Biochemist: The target is an ORF6C domain-containing protein, or possibly one domain of it: MKNELLESVTDVTQEDILIQVLENQKQLKQQQKSLESDVDYLKNEQPVNPSVCLDLERIRKKKVIDILGGKDSPAYRDSHFARSVFAQAAKDFKDHFRIPRYDLLKRKDELNAYEYWRNWEPNTNTKICIKTKNKQLELFGGLL

The starting binder is a nanobody, numbered sequentially rather than by an antibody scheme: EVQLVESGGGLVQAGGSLRLSCVASGISISNDYLAWYRQPPGNERDWVATIDDDDTDYADSVKGRFTVSRDNAKNTLYLQMNSLEPEDTATYYCWDADNDIWGQGTLVTVSS

Predicted complex (target, then binder):
């Protein structure tokens, strides 16, 4: 922004002009930073792009299958049980990010969604059932 | 915008065949854990079949008669129903477990 509405250039020193130019430059930089922040905010409220949705779907599916013990495991092969674990993962993710559908995940949450699947586990009762179905839990010592 | 739409239902004679389709829009179902359910008149929804990649599983009542498959290019889940019996009369629903989304259903009526 130029503050060149001053009365007469002949009454103004070179130092005064330079100070005003530097102040205008400072104000413009502040306005630029504010605009950049606003643009970043608007971008971050948009949904993640479809390629990220597909990548997260793949990661979610792999995570659930790994926790079940792989596609050859008895827990995975029990279709009723496996469906319940997939549903639990879907509900947990949607509840955590407070979205009704995966495609509504906001771009600001993208990295958090990848990290979420790294750490996600089913509830304790489900973990016990997985171990029991896969014969990994000693019945004698702890199974009720 | 995200939805599953079933089609292909109708009236068929016992011993006949039908092919149901479930078309997904707004999302890809190619990597999803998918299932068919059915709700006989006056009863609750019963599980029919599950597909996850190449892995399929079926309720005992439909094994050998029904085949679940998917066509990733069309983003569509299929249920091929052969040797239909009057007991197969129901509204058939598709379900995407990964997204927890149901279709609206398609009615299949098998006459004796």
């Amino acid at each position: 922004m130029k503050n060149e509405l001053l009365e007469s250039v002949t009454d103004v020193t070179q130092e005064d002009i330079l100070i005003q130019v530097l102040e205008n430059q400072k104000q413009l930089k502040q306005q630029q930073k504010s605009l950049e922040s606003d643009v970043d905010y608007l971008k971050n409220e948009q949904p993640v792009n479809p390629s990220v949705c597909l990548d997260l779907e793949r990661i979610r599916k792999k995570k659930v299958i790994d926790i079940l013990g792989g596609k050859d495991s008895p827990a995975y092969r029990d279709s009723h049980f496996a469906r319940s674990v997939f549903a639990q993962a879907a509900k947990d993710f949607k509840d955590h990010f407070r979205i009704p559908r995966y495609d509504l995940l906001k771009r600001k949450d993208e990295l958090n969604a990848y990290e979420y699947w790294r750490n996600w586990e089913p509830n304790t009762n489900t973990k016990i059932c997985i171990k029991t179905k896969n014969k990994q839990l000693e019945l004698f010592g702890g199974l009720l | 915008e995200v939805q599953l739409v079933e089609s292909g239902g109708g009236l068929v004679q016992a011993g006949g065949s039908l092919r149901l389709s479930c078309v997904a829009s707004g999302i890809s179902i190619s990597n999803d854990y998918l299932a068919w359910y059915r709700q006989p008149p006056g009863n609750e929804r019963d599980w029919v079949a599950t597909i996850d990649d190449d892995d399929t599983d079926y309720a005992d009542s439909v094994k050998g008669r029904f085949t679940v498959s998917r066509d990733n290019a069309k983003n569509t889940l299929y249920l091929q129903m052969n040797s239909l019996e009057p007991e197969d009369t129901a509204t058939y629903y598709c379900w995407d477990a990964d997204n927890d989304i149901w279709g609206q259903g398609t009615l299949v009526t098998v006459s004796s």

How does it sit?

Structural biologist: Against a largely helical, positively charged surface. In CDR1, the binder's Y33 lies against the target's A82, R83 and F86. In CDR2, D52 and D53 pair with the target's K61, and D53 also with K71. CDR3 runs from the target's R83 to K94 and Y102, while framework residues Y37 and W47 also meet R83. All structures and binding outcomes here are computed, not measured.

Biochemist: With D57Q/D98E, would the binder hold the target more firmly?

Structural biologist: No, about as firmly as before, by prediction. In CDR2, Q57 gives up aspartate's hydrogen bond to the target's S79 and rests against R77. In CDR3, E98 trades a backbone hydrogen bond to the target's Y102 for a salt bridge with R60, but approaches the like-charged E57. Gains and losses may cancel, and the start remains the baseline.

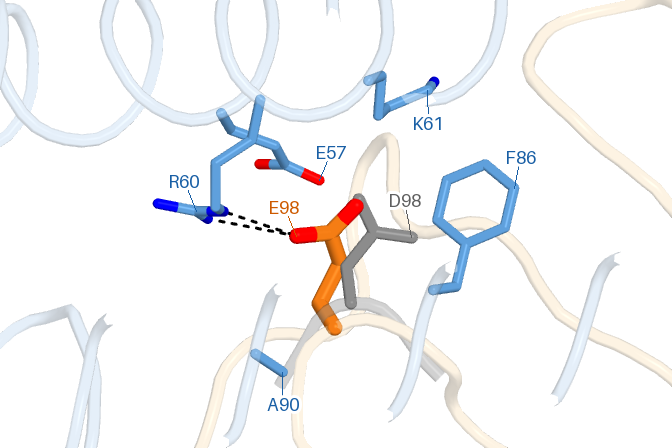
D98E near the target's E57, R60 and F86, with the old side chain gray, the new one orange and target residues blue. Only one of the repeated predictions is pictured each time, with dashes for its possible hydrogen bonds; a bond that most other predictions lack is treated as absent in the text.

Biochemist: What would you expect D53V/W95M to do to binding?

Structural biologist: Probably weaken it. The binder's D53 forms salt bridges with the target's K61 and K71, which valine cannot, and W95 in CDR3 covers R83 and A87. The variant has no reliable modelled placement, and either change could be responsible.

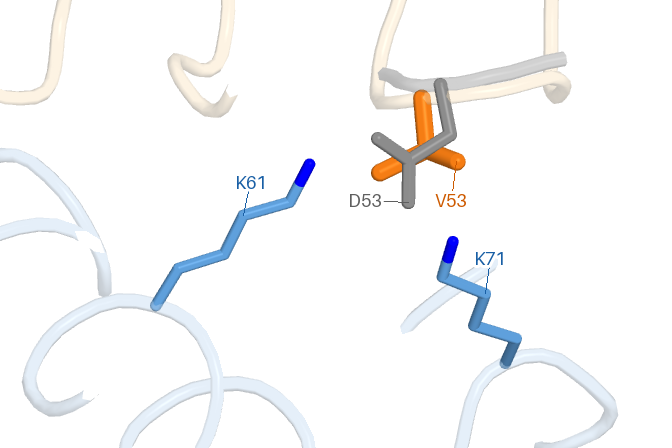
D53V, laid onto the earlier design's pose, with the target's K61 and K71.

Biochemist: Does Y33N/N99F tend to improve binding or spoil it?

Structural biologist: It is predicted to spoil it. Asparagine removes the ring that meets the target's A82, R83 and F86, while phenylalanine adds bulk in CDR3 beside its K94 and Y102. The variant's position is too uncertain to read new contacts or divide the blame.

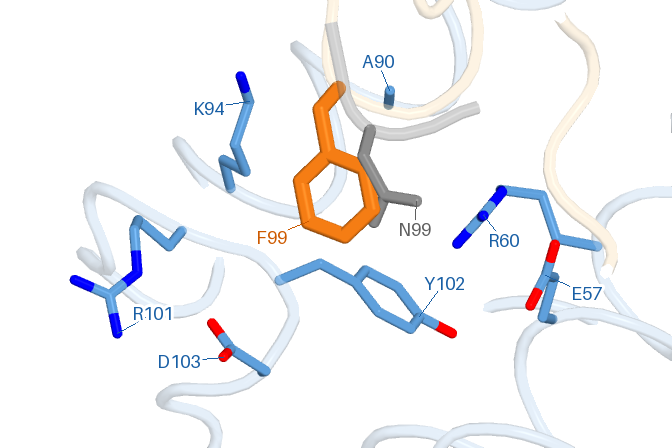
N99F with target residues including K94, R101 and Y102.

Biochemist: Would D98E alone give a firmer hold?

Structural biologist: No, the predicted hold is about the same. Glutamate keeps the charge and adds reach, but without a dependable pose I cannot say whether the backbone bond to the target's Y102 survives.

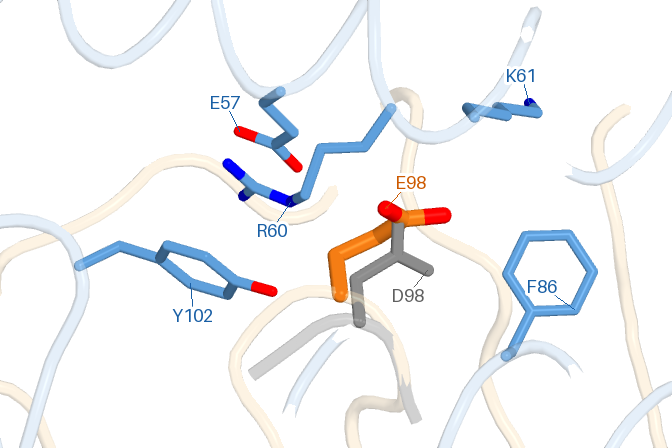
D98E with the target's E57, R60, K61, F86 and Y102.

Biochemist: What do you expect from D57F/D98E?

Structural biologist: Probably stronger binding, and this becomes the baseline. F57 exchanges the hydrogen bond to the target's S79 for packing against Y76 and R77, an aromatic and an arginine that both suit a flat ring. E98 bridges to the target's R60 and keeps the backbone bond to Y102. Since D98E changes little alone or with Q57, phenylalanine appears to make the difference, at least alongside E98.

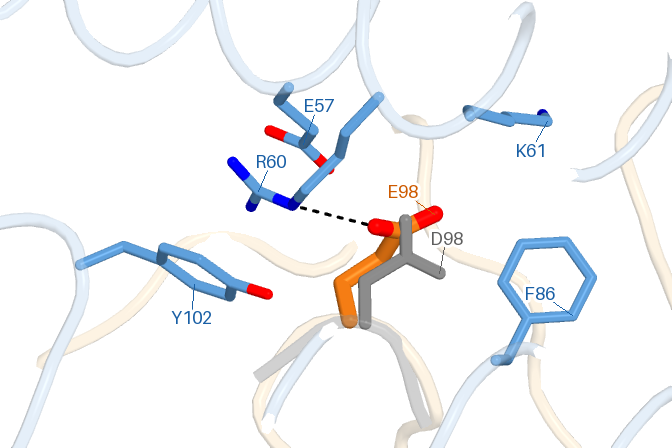
D98E in the D57F/D98E variant, with target residues including E57, R60 and Y102.

Biochemist: Does S28T help or hinder?

Structural biologist: It seems to do neither in the prediction. This CDR1 serine has no lasting target contact, and threonine only grazes the target's E57, so the extra methyl probably has little to work with.

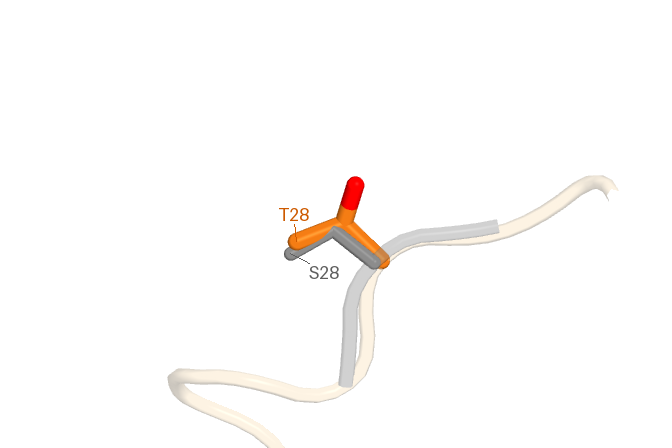
S28T, with no target residue close enough to be drawn.

Biochemist: Would Y33D/F57M tighten the grip?

Structural biologist: No, the predicted grip is far looser. Two rings go together: the binder's Y33, here against the target's Y76 and F86, and F57, against Y76 and R77. A short acid and a flexible methionine may be poor replacements, but no trustworthy pose emerges, and their effects cannot be separated.

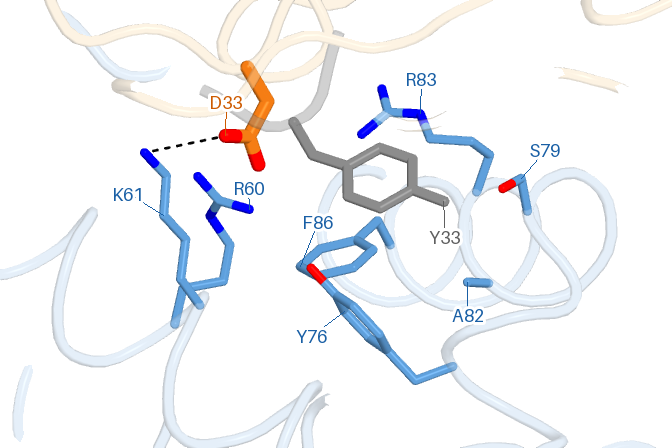
Y33D with target residues including Y76, R83 and F86.

Biochemist: What should N99I do, if anything?

Structural biologist: Probably nothing to binding strength. The backbone bond to the target's K94 gives way to isoleucine lying against Y102. Packing grows elsewhere, but the binder's D55 loses its salt bridge to the target's K71, which looks like an even exchange. The baseline keeps N99.

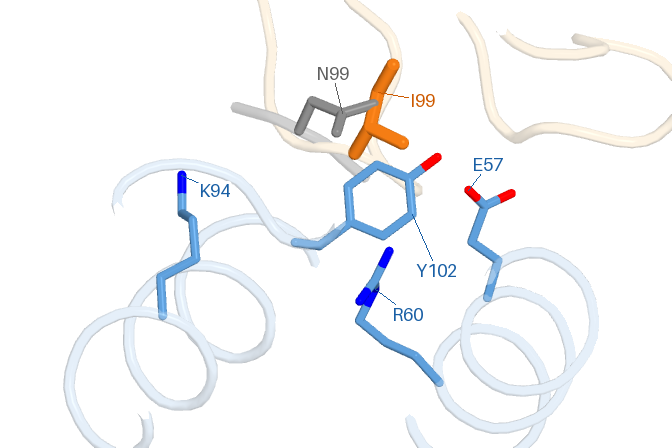
N99I with the target's E57, R60, K94 and Y102.

Biochemist: Is Y33V/W95T likely to improve binding or spoil it?

Structural biologist: It is predicted to improve it, and both changes enter the baseline. V33 keeps the contact with the target's F86 but loses Y76. T95 still lies against the target's R83 and adds a hydrogen bond, while the binder's A97 and D100 gain packing and a salt bridge with that arginine. Removing the bulky tryptophan may let CDR3 close around R83, though this pair alone cannot assign credit.

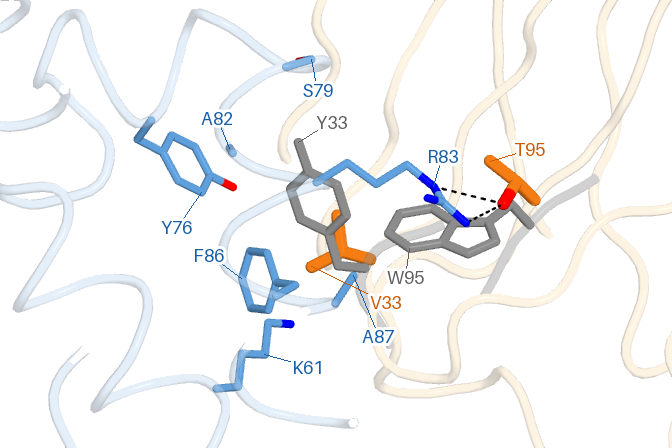
Y33V and W95T with target residues including Y76, R83, F86 and A87.

Biochemist: Would G26P/D53N make the hold firmer?

Structural biologist: No, it is computed to be about as firm. Position 26 in CDR1 only brushes the target's R101 as either residue. N53 loses the salt bridges to the target's K61 and K71 and hardly reaches them. Those bridges seem dispensable here, perhaps because other CDR2 acids remain nearby. Neither change is kept.

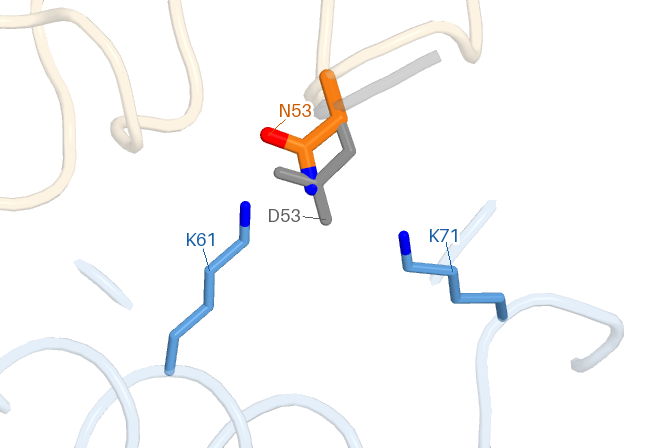
D53N with the target's K61 and K71.

Biochemist: What would you expect from restoring tyrosine with V33Y?

Structural biologist: Probably much stronger binding, making this the baseline. Where valine meets only the target's F86, tyrosine spans A82, R83 and F86 and hydrogen-bonds to S79, including its backbone. The binder's N31 gains a hydrogen bond to the target's E57, and D32 a salt bridge with R60, so CDR1 seems better seated overall. This design differs from the D57F/D98E baseline only by W95T, which points to threonine as the helpful half of the earlier pair.

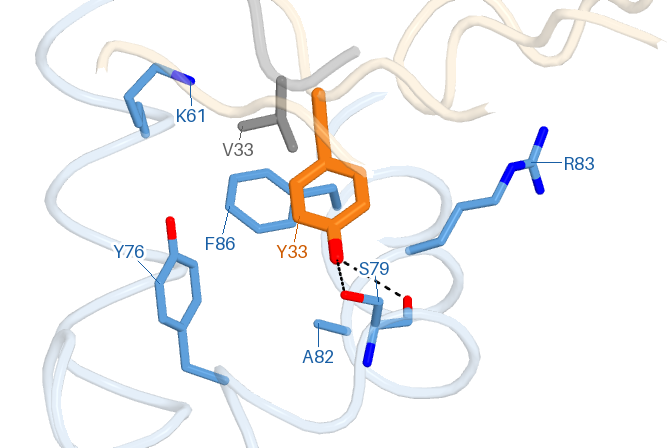
V33Y with target residues including S79, A82, R83 and F86.

Biochemist: Does A97V/I101E tend to help binding or harm it?

Structural biologist: The prediction is that it harms it greatly. Both changes are in CDR3. V97 extends alanine's contact with the target's R83 to F86 and A87, while E101 loses isoleucine's faint touch on R83. CDR1 loses those new bonds to the target's E57 and R60, and Y33 leaves A82. The added local contact may cost the wider fit.

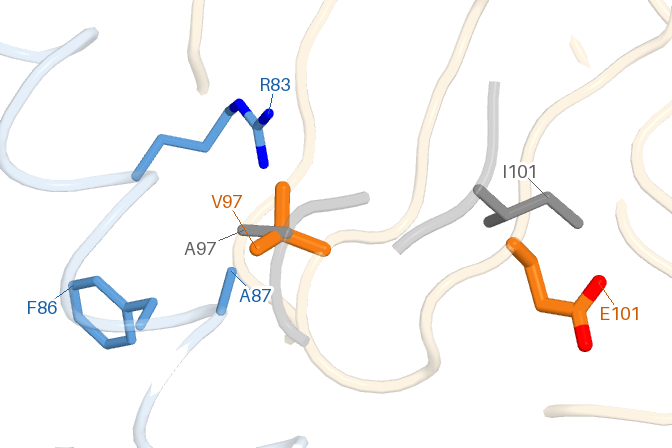
A97V and I101E with the target's R83, F86 and A87.

Biochemist: Would the binder hold on more firmly with E98F?

Structural biologist: No, less firmly, by prediction. E98 now lies along the target's R60, F86 and A90, with a salt bridge to R60 and a backbone bond to K94. Phenylalanine meets R60, K61 and F86 and makes a backbone bond to R60, but cannot pair with its charge. The binder's D32 loses its bridge to R60 too, so packing apparently does not make up the loss.

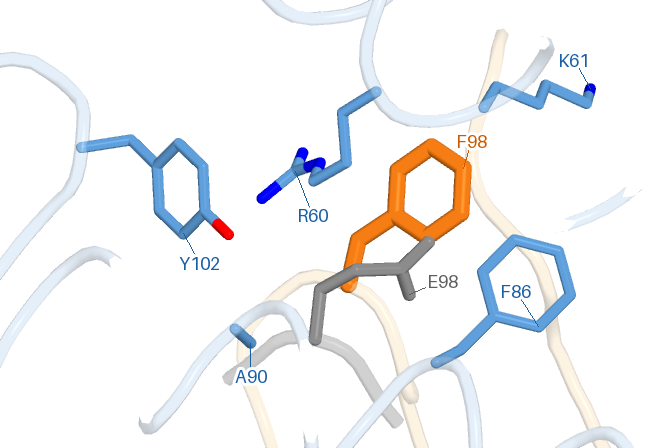
E98F with target residues including R60, K61, F86 and A90.

Biochemist: What do you expect A97V to do by itself?

Structural biologist: Probably weaken binding a great deal, so it needs no help from I101E. Valine adds the target's A87 to the R83 contact, but the binder's N31 again loses its bond to E57 and Y33 leaves A82. I infer that a branched side chain here nudges CDR1 out of place.

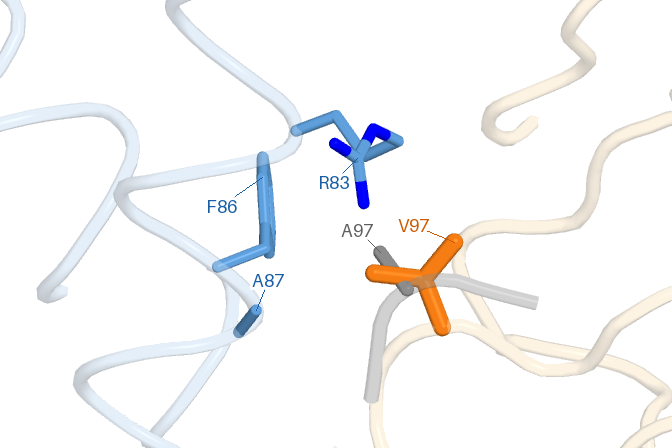
A97V with the target's R83, F86 and A87.

Biochemist: Does E98D improve binding or spoil it?

Structural biologist: It tends to spoil it in the prediction. Aspartate still bridges to the target's R60, but loses F86, A90 and the backbone bond to K94. Length seems to matter as well as charge. The reverse change makes little difference in the starting design, so glutamate's advantage appears to depend on its surroundings.

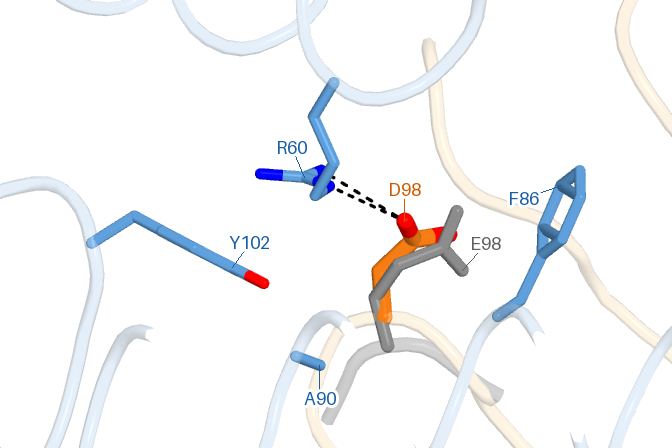
E98D with the target's R60, F86, A90 and Y102.

Biochemist: Would Y33Q give a firmer hold?

Structural biologist: No, about the same predicted hold, and the baseline keeps tyrosine. Glutamine loses the target's A82 and the S79 hydrogen bonds but still lies along R83 and F86. The binder's E98 loses its bridge to R60, while V2, G26 and I27 gain contacts at the target's R101 and Y102, perhaps compensating. Reaching both R83 and F86, which valine does not, may matter more than having a ring.

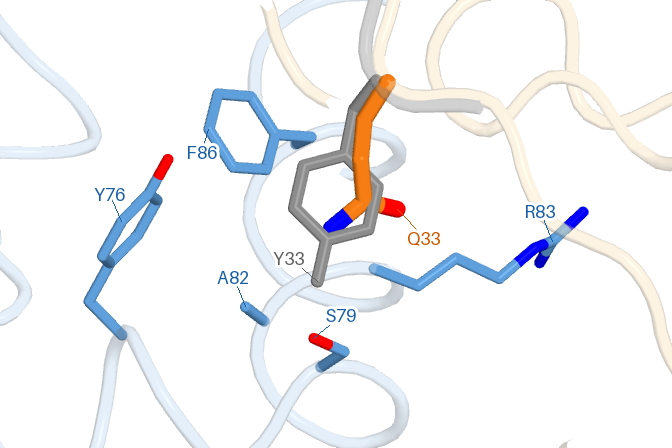
Y33Q with target residues including S79, A82, R83 and F86.

Biochemist: What would N31V/A97T do to binding strength?

Structural biologist: Probably weaken it. V31 keeps the backbone bond to the target's K61 but replaces the hydrogen bond to E57 with simple contact. T97 hydrogen-bonds to the target's R83 and reaches F86 and A87, while the binder's Y37 loses the target's H80. Branching at 97 may again disturb the fit, but either change could contribute.

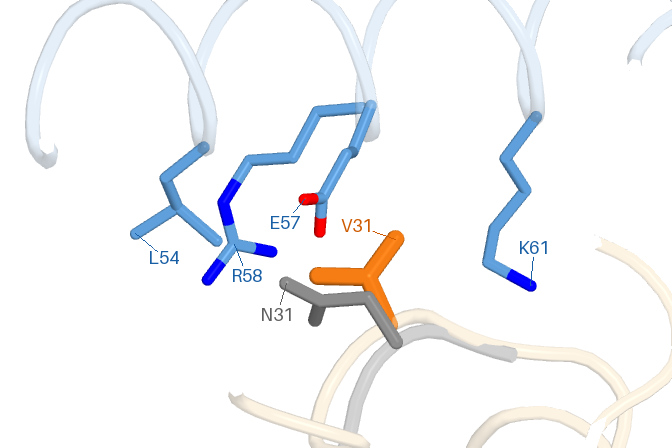
N31V with the target's L54, E57, R58 and K61.

Biochemist: Which design comes out best overall?

Structural biologist: The one carrying D57F/W95T/D98E, with Y33 restored. Its modelled interface is confident, and it is predicted to bind far better than the start: EVQLVESGGGLVQAGGSLRLSCVASGISISNDYLAWYRQPPGNERDWVATIDDDDTFYADSVKGRFTVSRDNAKNTLYLQMNSLEPEDTATYYCTDAENDIWGQGTLVTVSS

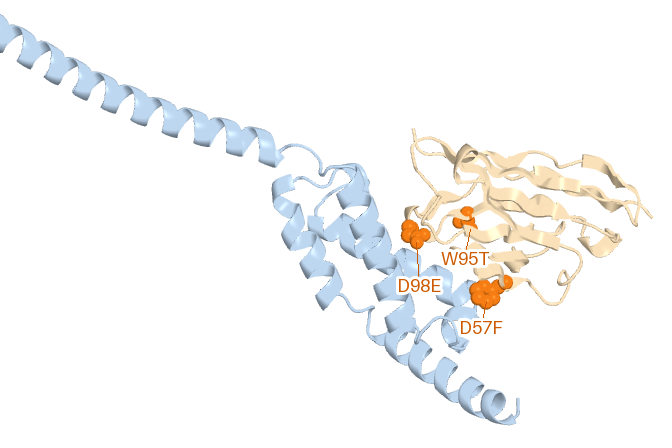
The whole final complex, target pale blue and binder pale orange, with side chains that differ from the start as orange spheres.

Biochemist: So what does this target want from a binder?

Structural biologist: The predictions favor a close fit around the target's R83 and F86. On the binder, that means a side chain at 33 long enough to meet both, tyrosine or glutamine, with a small, hydrogen-bonding threonine at 95 and alanine at 97. They favor phenylalanine at 57 against the target's Y76 and R77, and glutamate at 98, which pairs with R60 while reaching F86 and A90.

Polar contacts surround that core: the binder's N31 and D32 meet the target's E57 and R60, and D52 and D55 meet K61 and K71, though none is tested alone. Binder positions 26, 28 and 99 tolerate the changes tried, as does 53 with asparagine.

The predictions argue against branching at 97, valine at 33, shortening or neutralizing E98, and removing the rings at 33 and 57 together. Extra contacts at one position are not expected to help if they unseat the neighboring loop.